# Antibody substitutions against a Caballeronia protein

The target is the cytochrome c-type biogenesis protein H Ig-like domain-containing protein from Caballeronia.

Target sequence: MPDLAPYIAQQAQKNIDKTRSIFATGSAASLEVRVRLSPALTQRVRPTDTVFVYALADDGSRMPLAVQRLSANQFPATVYLDDSMSMTPSRRLSDFAHVSIDARVSATGQARPAPGDLTGSSGPVSTKDAGVIEVTIGEFVR

Starting antibody Fv, numbered sequentially along each chain: VH: QVQLQQSDAELVKPGASVKISCKASGYDFTNKSMHWVKQKPEQGLEWIGYIIALFDYTKYNEKFKGKATLTADKSSSTAYMQLNSLTSEDSAVYFCKMVGSAYWGQGTTLTVSS VL: DIVMTQSQKFMSTSLGNRVSVTCKASQNVKNRVAWFQQKPGQSPKTLIYSASKRASGVPDRFTGSGSGTDFTLTINNVQSEDLAEYFCQQYKDDDLTFGGGTKLEIK

Folding the sequences together gives this model.
């Protein structure tokens, strides 16, 4: 059996590096999101397709507050969104009382939506006490 | 551990252009803003702008529109800032900084001299 | 533009003392203020964000306070390694501005 100790130590260091944000993690506005693909769309999705899960503010901006990336072979998936994932310093998840959680399957892996991508939305949810947020990908991007 | 390694100091003539690089390691480069900041000797810090590589999205301080152009190469985890039409007012140390990190790049000194 | 003013350009103190660096915003920035430390010959480092929250790895002798327009960085039990310039920054909007800096010297 090959020695796995160096591999395990390397994986542990990568996890530590991912959590070295200056922002507190797991405090206020930690959202638990369950994402699933509509059964009707299973044949349209490859296991290697990229899935984006992202929070949008209720201020009309299309720039996400936070984005998680996963592969379609992970459906159904649970992801967590919090302030450690903030894209800019001025727009953190905890800065908004309500957000919507959207999910999208992209065959190309591009972050910008394209016609033919598959999408779903939670609609508006509270950032304080939403419970588990369900998002079903069941529509086409026009 | 987050590391931001910037390109070496530059000495250039007025009117030229320069491209400064900032290579990121130790985190996901693409989904967080990379900021650029100017510091002249004995003067304050000025925010130039940021890029979010995942969306190829840039935001500029109005003062630096036309002077600076921000780009990124996701495959090499490197952000770039090009400064055009250089004058002596562009002589400064330039820093890159990733949002959410306590540390900045080491700085790149630009000297514009005839 | 939101102007951030640090009225004290230069401060001097002794080891073990308590010092306060002040910063005033030209308009309400809520708690969207960060503090940075720049030691001689080095790049800046984030100390405080959200006006009062310490960045990871920052000693608890550094505290931030204030909201709205008036902000303070307090350094308790000043150490020799605290010789640096300190800058405030507002990030209320994506038009970020810095204070002019306060240079702390230790006798």

All structures and binding outcomes here come from computed models of the complex, not from measurements.

## Heavy-chain S33T and F55G

Heavy-chain Ser33 hydrogen-bonds to target Met87, while Phe55 packs against target Met63, Pro64, Val67, Met87 and Ala111. What happens with threonine and glycine, respectively?

Prediction: The variant ranks far worse than its parent, the starting design, and has no reliable pose. Removing the ring plausibly empties a hydrophobic patch.

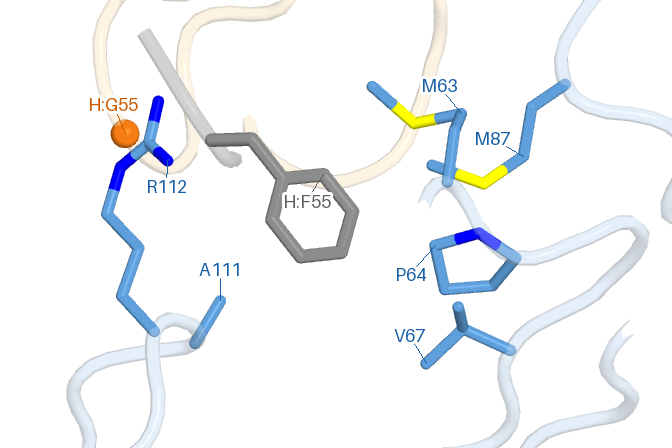
Heavy-chain F55G overlaid on the parent's pose, old residue gray and new orange, with target Met63, Val67 and Met87 in blue. Each close-up shows one of several predicted models, with close polar atoms joined by dashes; the text follows the consensus of the predictions, so the two can differ.

## Heavy-chain F55K and light-chain R32H

Light-chain Arg32 forms a salt bridge with target Asp95, close to target Arg92. What if it becomes histidine while lysine replaces heavy-chain Phe55 on the hydrophobic patch?

Prediction: The predicted effect is strongly negative, with no dependable placement. Lysine probably suits the nonpolar surface poorly, and mostly neutral histidine may lose the bridge.

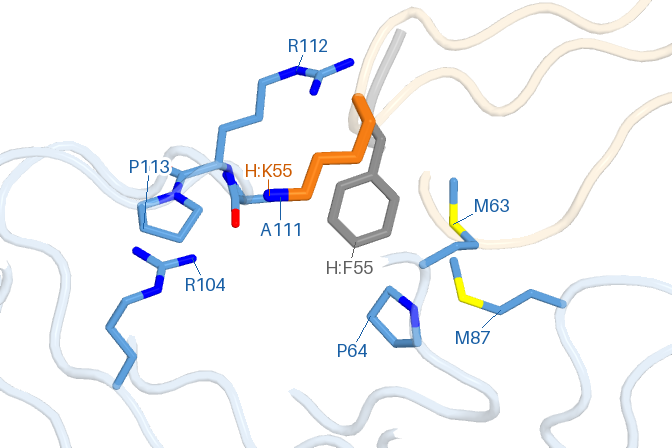
Heavy-chain F55K overlaid on the parent's pose, with target Met63, Met87 and Arg112.

## Heavy-chain S33T and F55I

Heavy-chain Ser33 and Phe55 both meet target Met87. How do threonine and isoleucine compare?

Prediction: This variant ranks far worse, its pose uncertain. Hydrophobicity may not replace the ring's shape, though S33T could also be responsible.

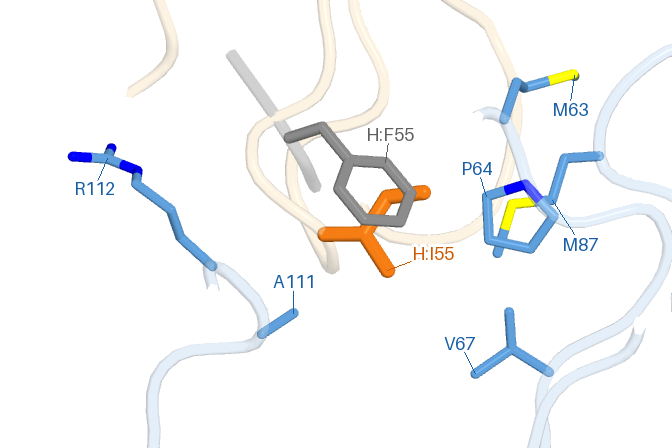
Heavy-chain F55I with target Met63, Val67 and Met87.

## Heavy-chain V99N and light-chain A55F

Heavy-chain Val99 rests on target Thr88 and Pro89, and light-chain Ala55 on target Ile22. What if the first turns polar and the second aromatic?

Prediction: The ranking is essentially unchanged, so the parent stays. Both positions keep their partners. Heavy-chain Asn99 adds a hydrogen bond to the target's Met87 backbone, perhaps offset by light-chain Ser50 losing one to target Arg92.

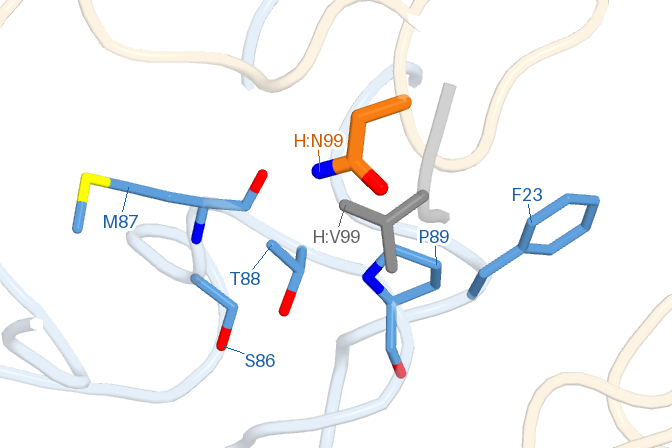
Heavy-chain V99N with target Met87, Thr88 and Pro89.

## Light-chain S56Y and K92S

Light-chain Ser56 has no steady contact, and Lys92 grazes target Ser90. What do tyrosine and serine do?

Prediction: The predicted effect is neutral, and neither is kept. Both remain peripheral, which may explain this, although the shifted pose adds packing against target Phe23 and Thr25.

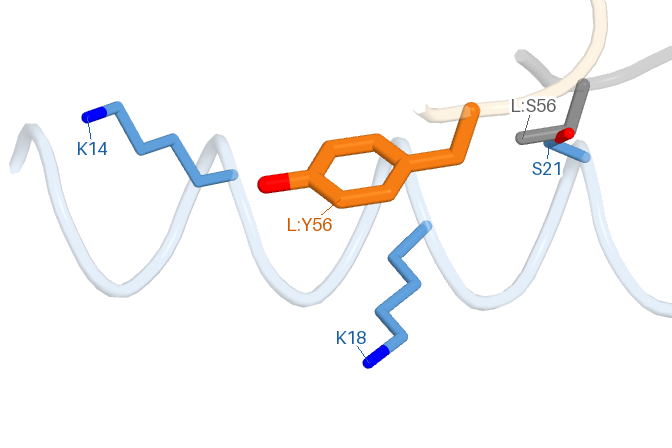
Light-chain S56Y with target Lys14, Lys18 and Ser21.

## Heavy-chain K32Q and light-chain R32D

Heavy-chain Lys32 skims target Ser84 through Met87, and light-chain Arg32 pairs with target Asp95. What follows from neutralizing the first and reversing the second's charge?

Prediction: The variant is predicted to bind far worse, without a trustworthy pose. Repulsion between the new aspartate and target Asp95 may contribute.

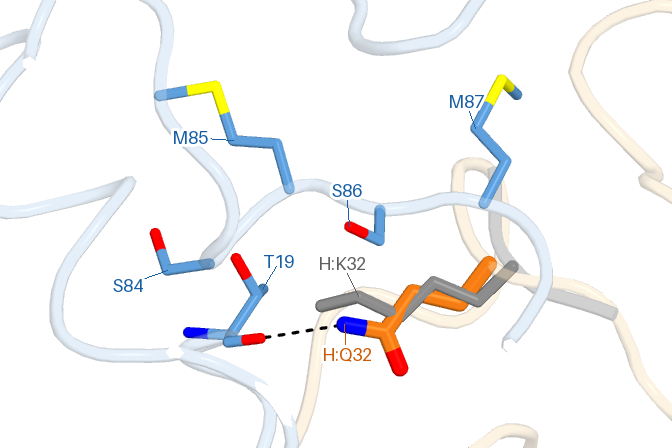
Heavy-chain K32Q with target Ser84 through Met87.

## Heavy-chain S33G and light-chain R32Y

What if glycine replaces heavy-chain Ser33 beside target Met87, and tyrosine replaces light-chain Arg32 opposite target Asp95?

Prediction: The pair ranks far worse and cannot be placed confidently. Tyrosine cannot form the salt bridge, and glycine may loosen its loop.

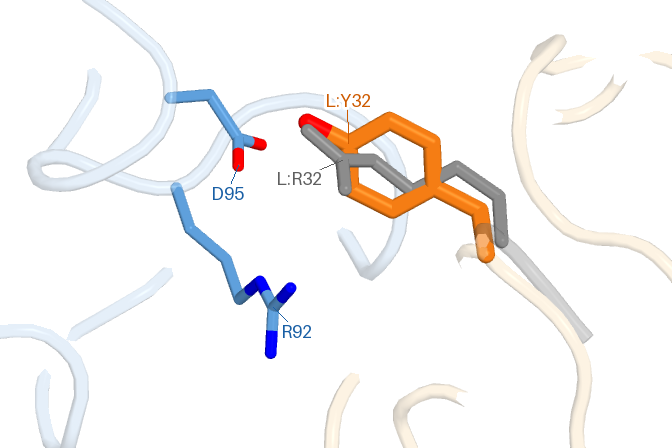
Light-chain R32Y overlaid on the parent's pose, with target Arg92 and Asp95.

## Heavy-chain A102T and light-chain R32K

Heavy-chain Ala102 brushes target Ile22, and light-chain Arg32 bridges to target Asp95. How do threonine and lysine fare?

Prediction: The variant ranks better and becomes the parent. In a shifted pose, lysine keeps the bridge and adds a hydrogen bond to the target's Ser90 backbone, while threonine remains marginal. That bond may help, but neither substitution is tested alone.

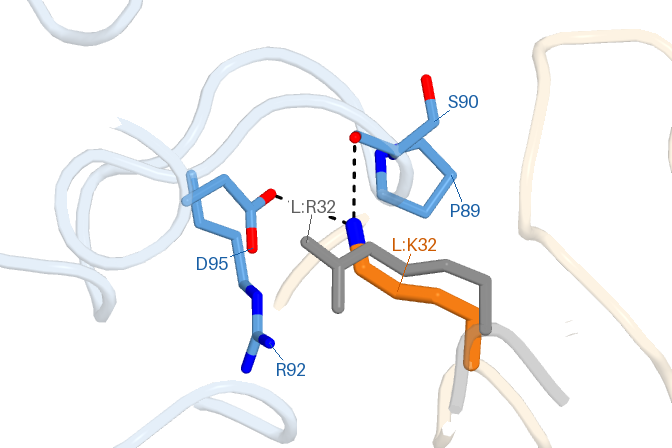
Light-chain R32K with target Ser90, Arg92 and Asp95.

## Heavy-chain I52A and L54S

Heavy-chain Ile52 lies against target Met63 and Met87, and Leu54 against target Phe52, Val67 and Ala111. What does shrinking both do?

Prediction: The predicted effect is large and negative, leaving the pose unresolved. Alanine and serine probably cover too little of this hydrophobic surface.

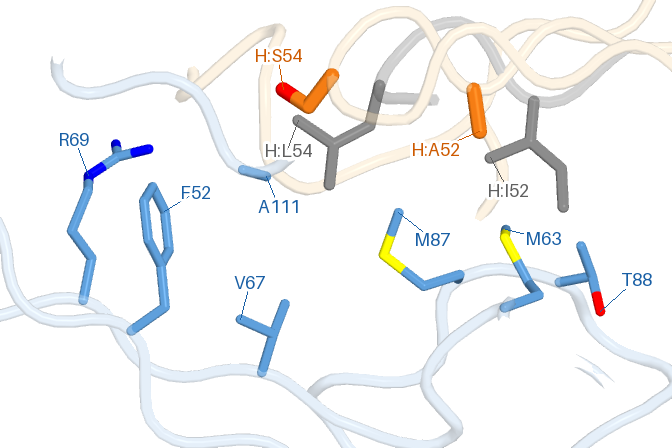
Heavy-chain I52A and L54S with target Phe52, Met63, Val67 and Met87.

## Heavy-chain G100R and light-chain S50R

Heavy-chain Gly100 just reaches target Phe23, and light-chain Ser50 hydrogen-bonds to target Arg92. What if both become arginine?

Prediction: The variant ranks worse. Both arginines press against target Arg92, and repulsion likely outweighs heavy-chain Arg100's new hydrogen bond to the target's Pro89 backbone.

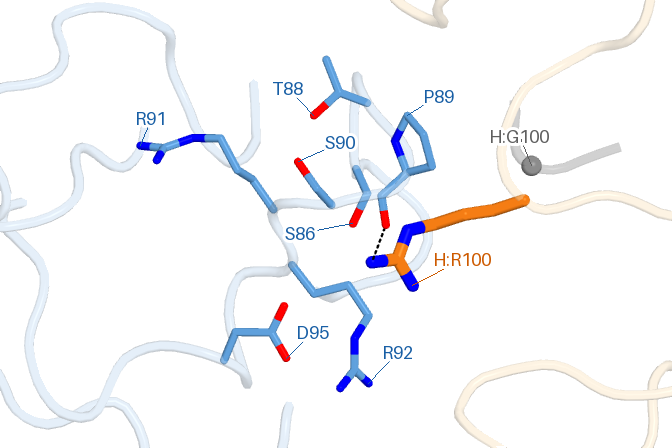
Heavy-chain G100R with target Ser86, Pro89 and Arg92.

## Heavy-chain I52Q and light-chain K53Y

Heavy-chain Ile52 touches target Met63 and Met87, whereas light-chain Lys53 lacks a steady partner. What comes of glutamine and tyrosine?

Prediction: Predicted binding is far worse, and no convincing complex emerges. A polar amide against the methionines is the likelier cause.

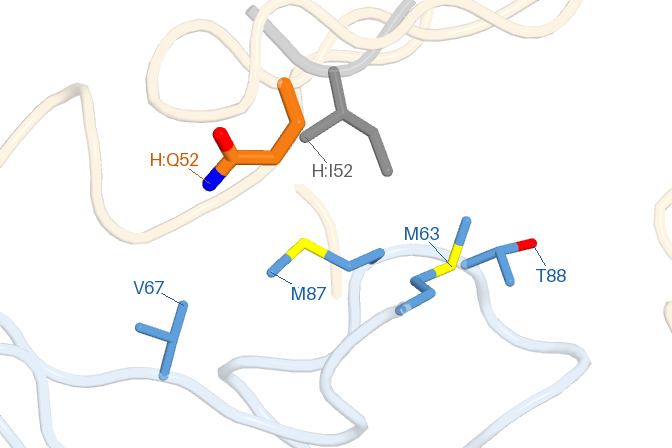
Heavy-chain I52Q with target Met63 and Met87.

## Heavy-chain Y57L and light-chain D94A

Heavy-chain Tyr57 leans on target Met63, and light-chain Asp94 hydrogen-bonds to target Ser90. How do leucine and alanine compare?

Prediction: They rank worse. Leucine still meets target Met63, but heavy-chain Phe55 loses it as the pose shifts. Light-chain positions 94 and 32 both lose their hydrogen bonds to target Ser90, probably loosening the hold on that loop.

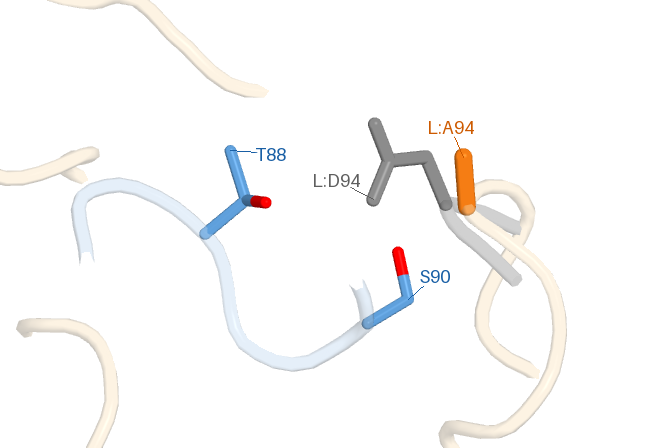
Light-chain D94A with target Thr88 and Ser90.

## Heavy-chain D28Q and S33Y

In the parent, heavy-chain Asp28 forms a salt bridge with target Arg69, and Ser33 hydrogen-bonds to the target's Met87 backbone. What do glutamine and tyrosine change?

Prediction: The variant is predicted to bind better and becomes the parent. Tyrosine keeps the backbone-to-backbone bond and packs against target Met87 and Thr88, while heavy-chain Lys32 gains a bond to the target's Ser86 backbone. These gains may outweigh the lost contacts, including those with target Arg69.

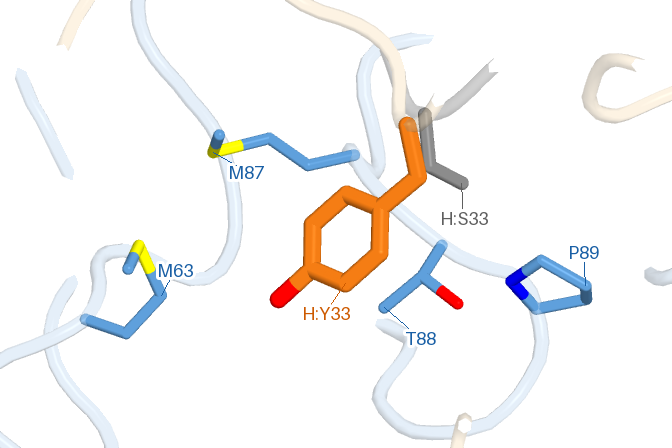
Heavy-chain S33Y with target Met87, Thr88 and Pro89.

## Heavy-chain N31T and Y33S

Heavy-chain Asn31 lightly touches target Val67 and Met87, and Tyr33 covers target Met87 and Thr88. What if the first becomes threonine and the second returns to serine?

Prediction: The predicted effect is negative. Threonine packs against target Val67, but the ring's packing disappears, as does heavy-chain Phe55's backbone hydrogen bond to target Arg112. Those losses plausibly dominate.

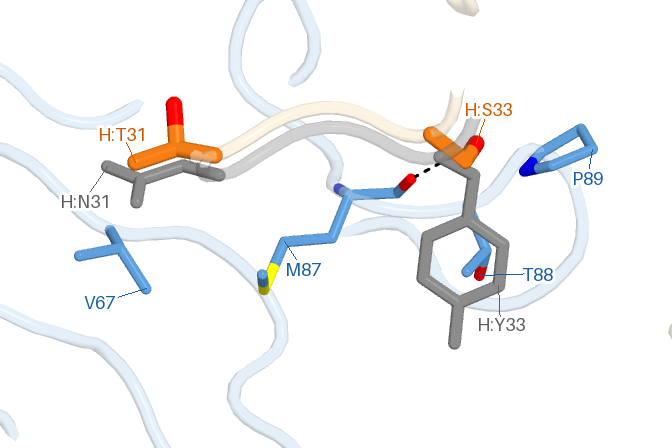
Heavy-chain N31T and Y33S, the parent overlaid on the new pose, with target Val67, Met87 and Thr88.

## Heavy-chain N31T and G100A

Heavy-chain Asn31 grazes target Val67 and Met87, and Gly100 now has no steady contact. How do threonine and alanine fare together?

Prediction: The variant ranks better and becomes the parent. Threonine only brushes target Met87, and alanine target Pro89, so the contacts do not explain the gain.

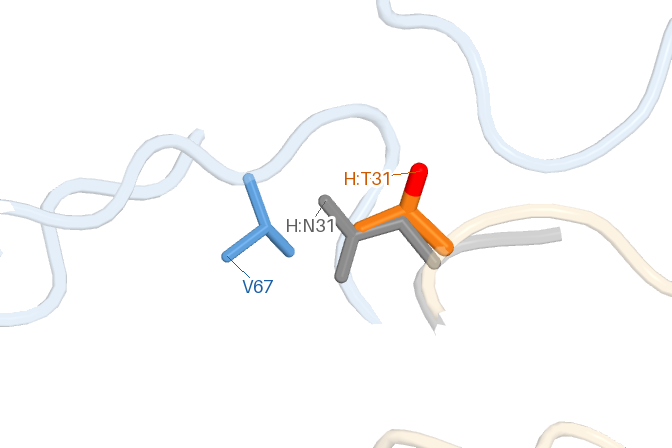
Heavy-chain N31T with target Val67.

## Heavy-chain K32L and F55I

Heavy-chain Lys32 lies against target Phe23 and hydrogen-bonds to the target's Ser84 and Ser86 backbone, while Phe55 covers the hydrophobic patch. What happens with leucine and isoleucine?

Prediction: The variant ranks far worse, with no credible pose. Leucine cannot make those bonds, and losing the ring probably costs packing.

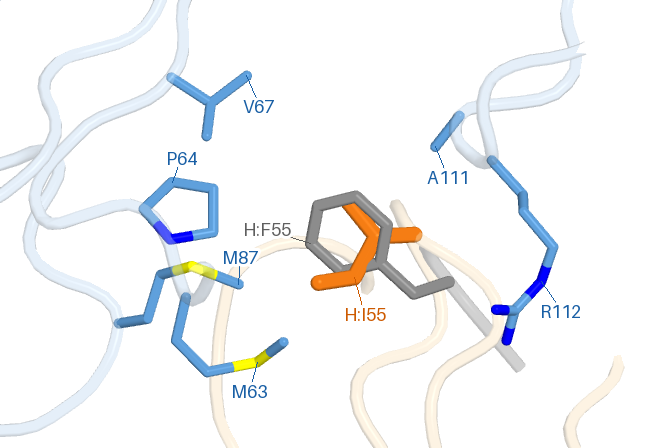
Heavy-chain F55I with target Met63, Pro64 and Met87.

## Which design ranks best overall?

It carries heavy-chain D28Q, N31T, S33Y, G100A and A102T with light-chain R32K. It ranks far better than the start, and its interface is confidently predicted.

Final sequence: VH: QVQLQQSDAELVKPGASVKISCKASGYQFTTKYMHWVKQKPEQGLEWIGYIIALFDYTKYNEKFKGKATLTADKSSSTAYMQLNSLTSEDSAVYFCKMVASTYWGQGTTLTVSS VL: DIVMTQSQKFMSTSLGNRVSVTCKASQNVKNKVAWFQQKPGQSPKTLIYSASKRASGVPDRFTGSGSGTDFTLTINNVQSEDLAEYFCQQYKDDDLTFGGGTKLEIK

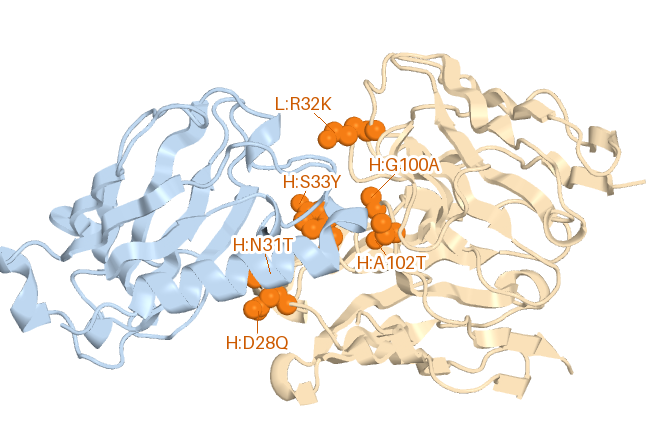
The final complex, target pale blue and antibody pale orange, with side chains that differ from the start as orange spheres.

## What does this target want from a binder?

The predictions favor large hydrophobic side chains over the patch around target Met63, Val67, Met87 and Ala111, supplied by heavy-chain Ile52, Leu54, Phe55 and Tyr57. Every variant lacking heavy-chain Phe55 ranks far worse, although paired substitutions make each single-position lesson an inference.

Along target Ser84 through Ser90, they favor hydrogen bonds combined with packing. Heavy-chain Lys32 bonds to the target's backbone, heavy-chain Tyr33 offers both backbone and ring, and light-chain Asp94 bonds to target Thr88 and Ser90. Heavy-chain Val99 and light-chain Tyr91 rest against target Pro89. Light-chain position 32 appears to need a positive charge for target Asp95, with lysine in the best design.

The predictions disfavor small or polar residues on the hydrophobic patch, additional arginines beside target Arg92, and giving up the polar contacts with target Ser90 and Asp95.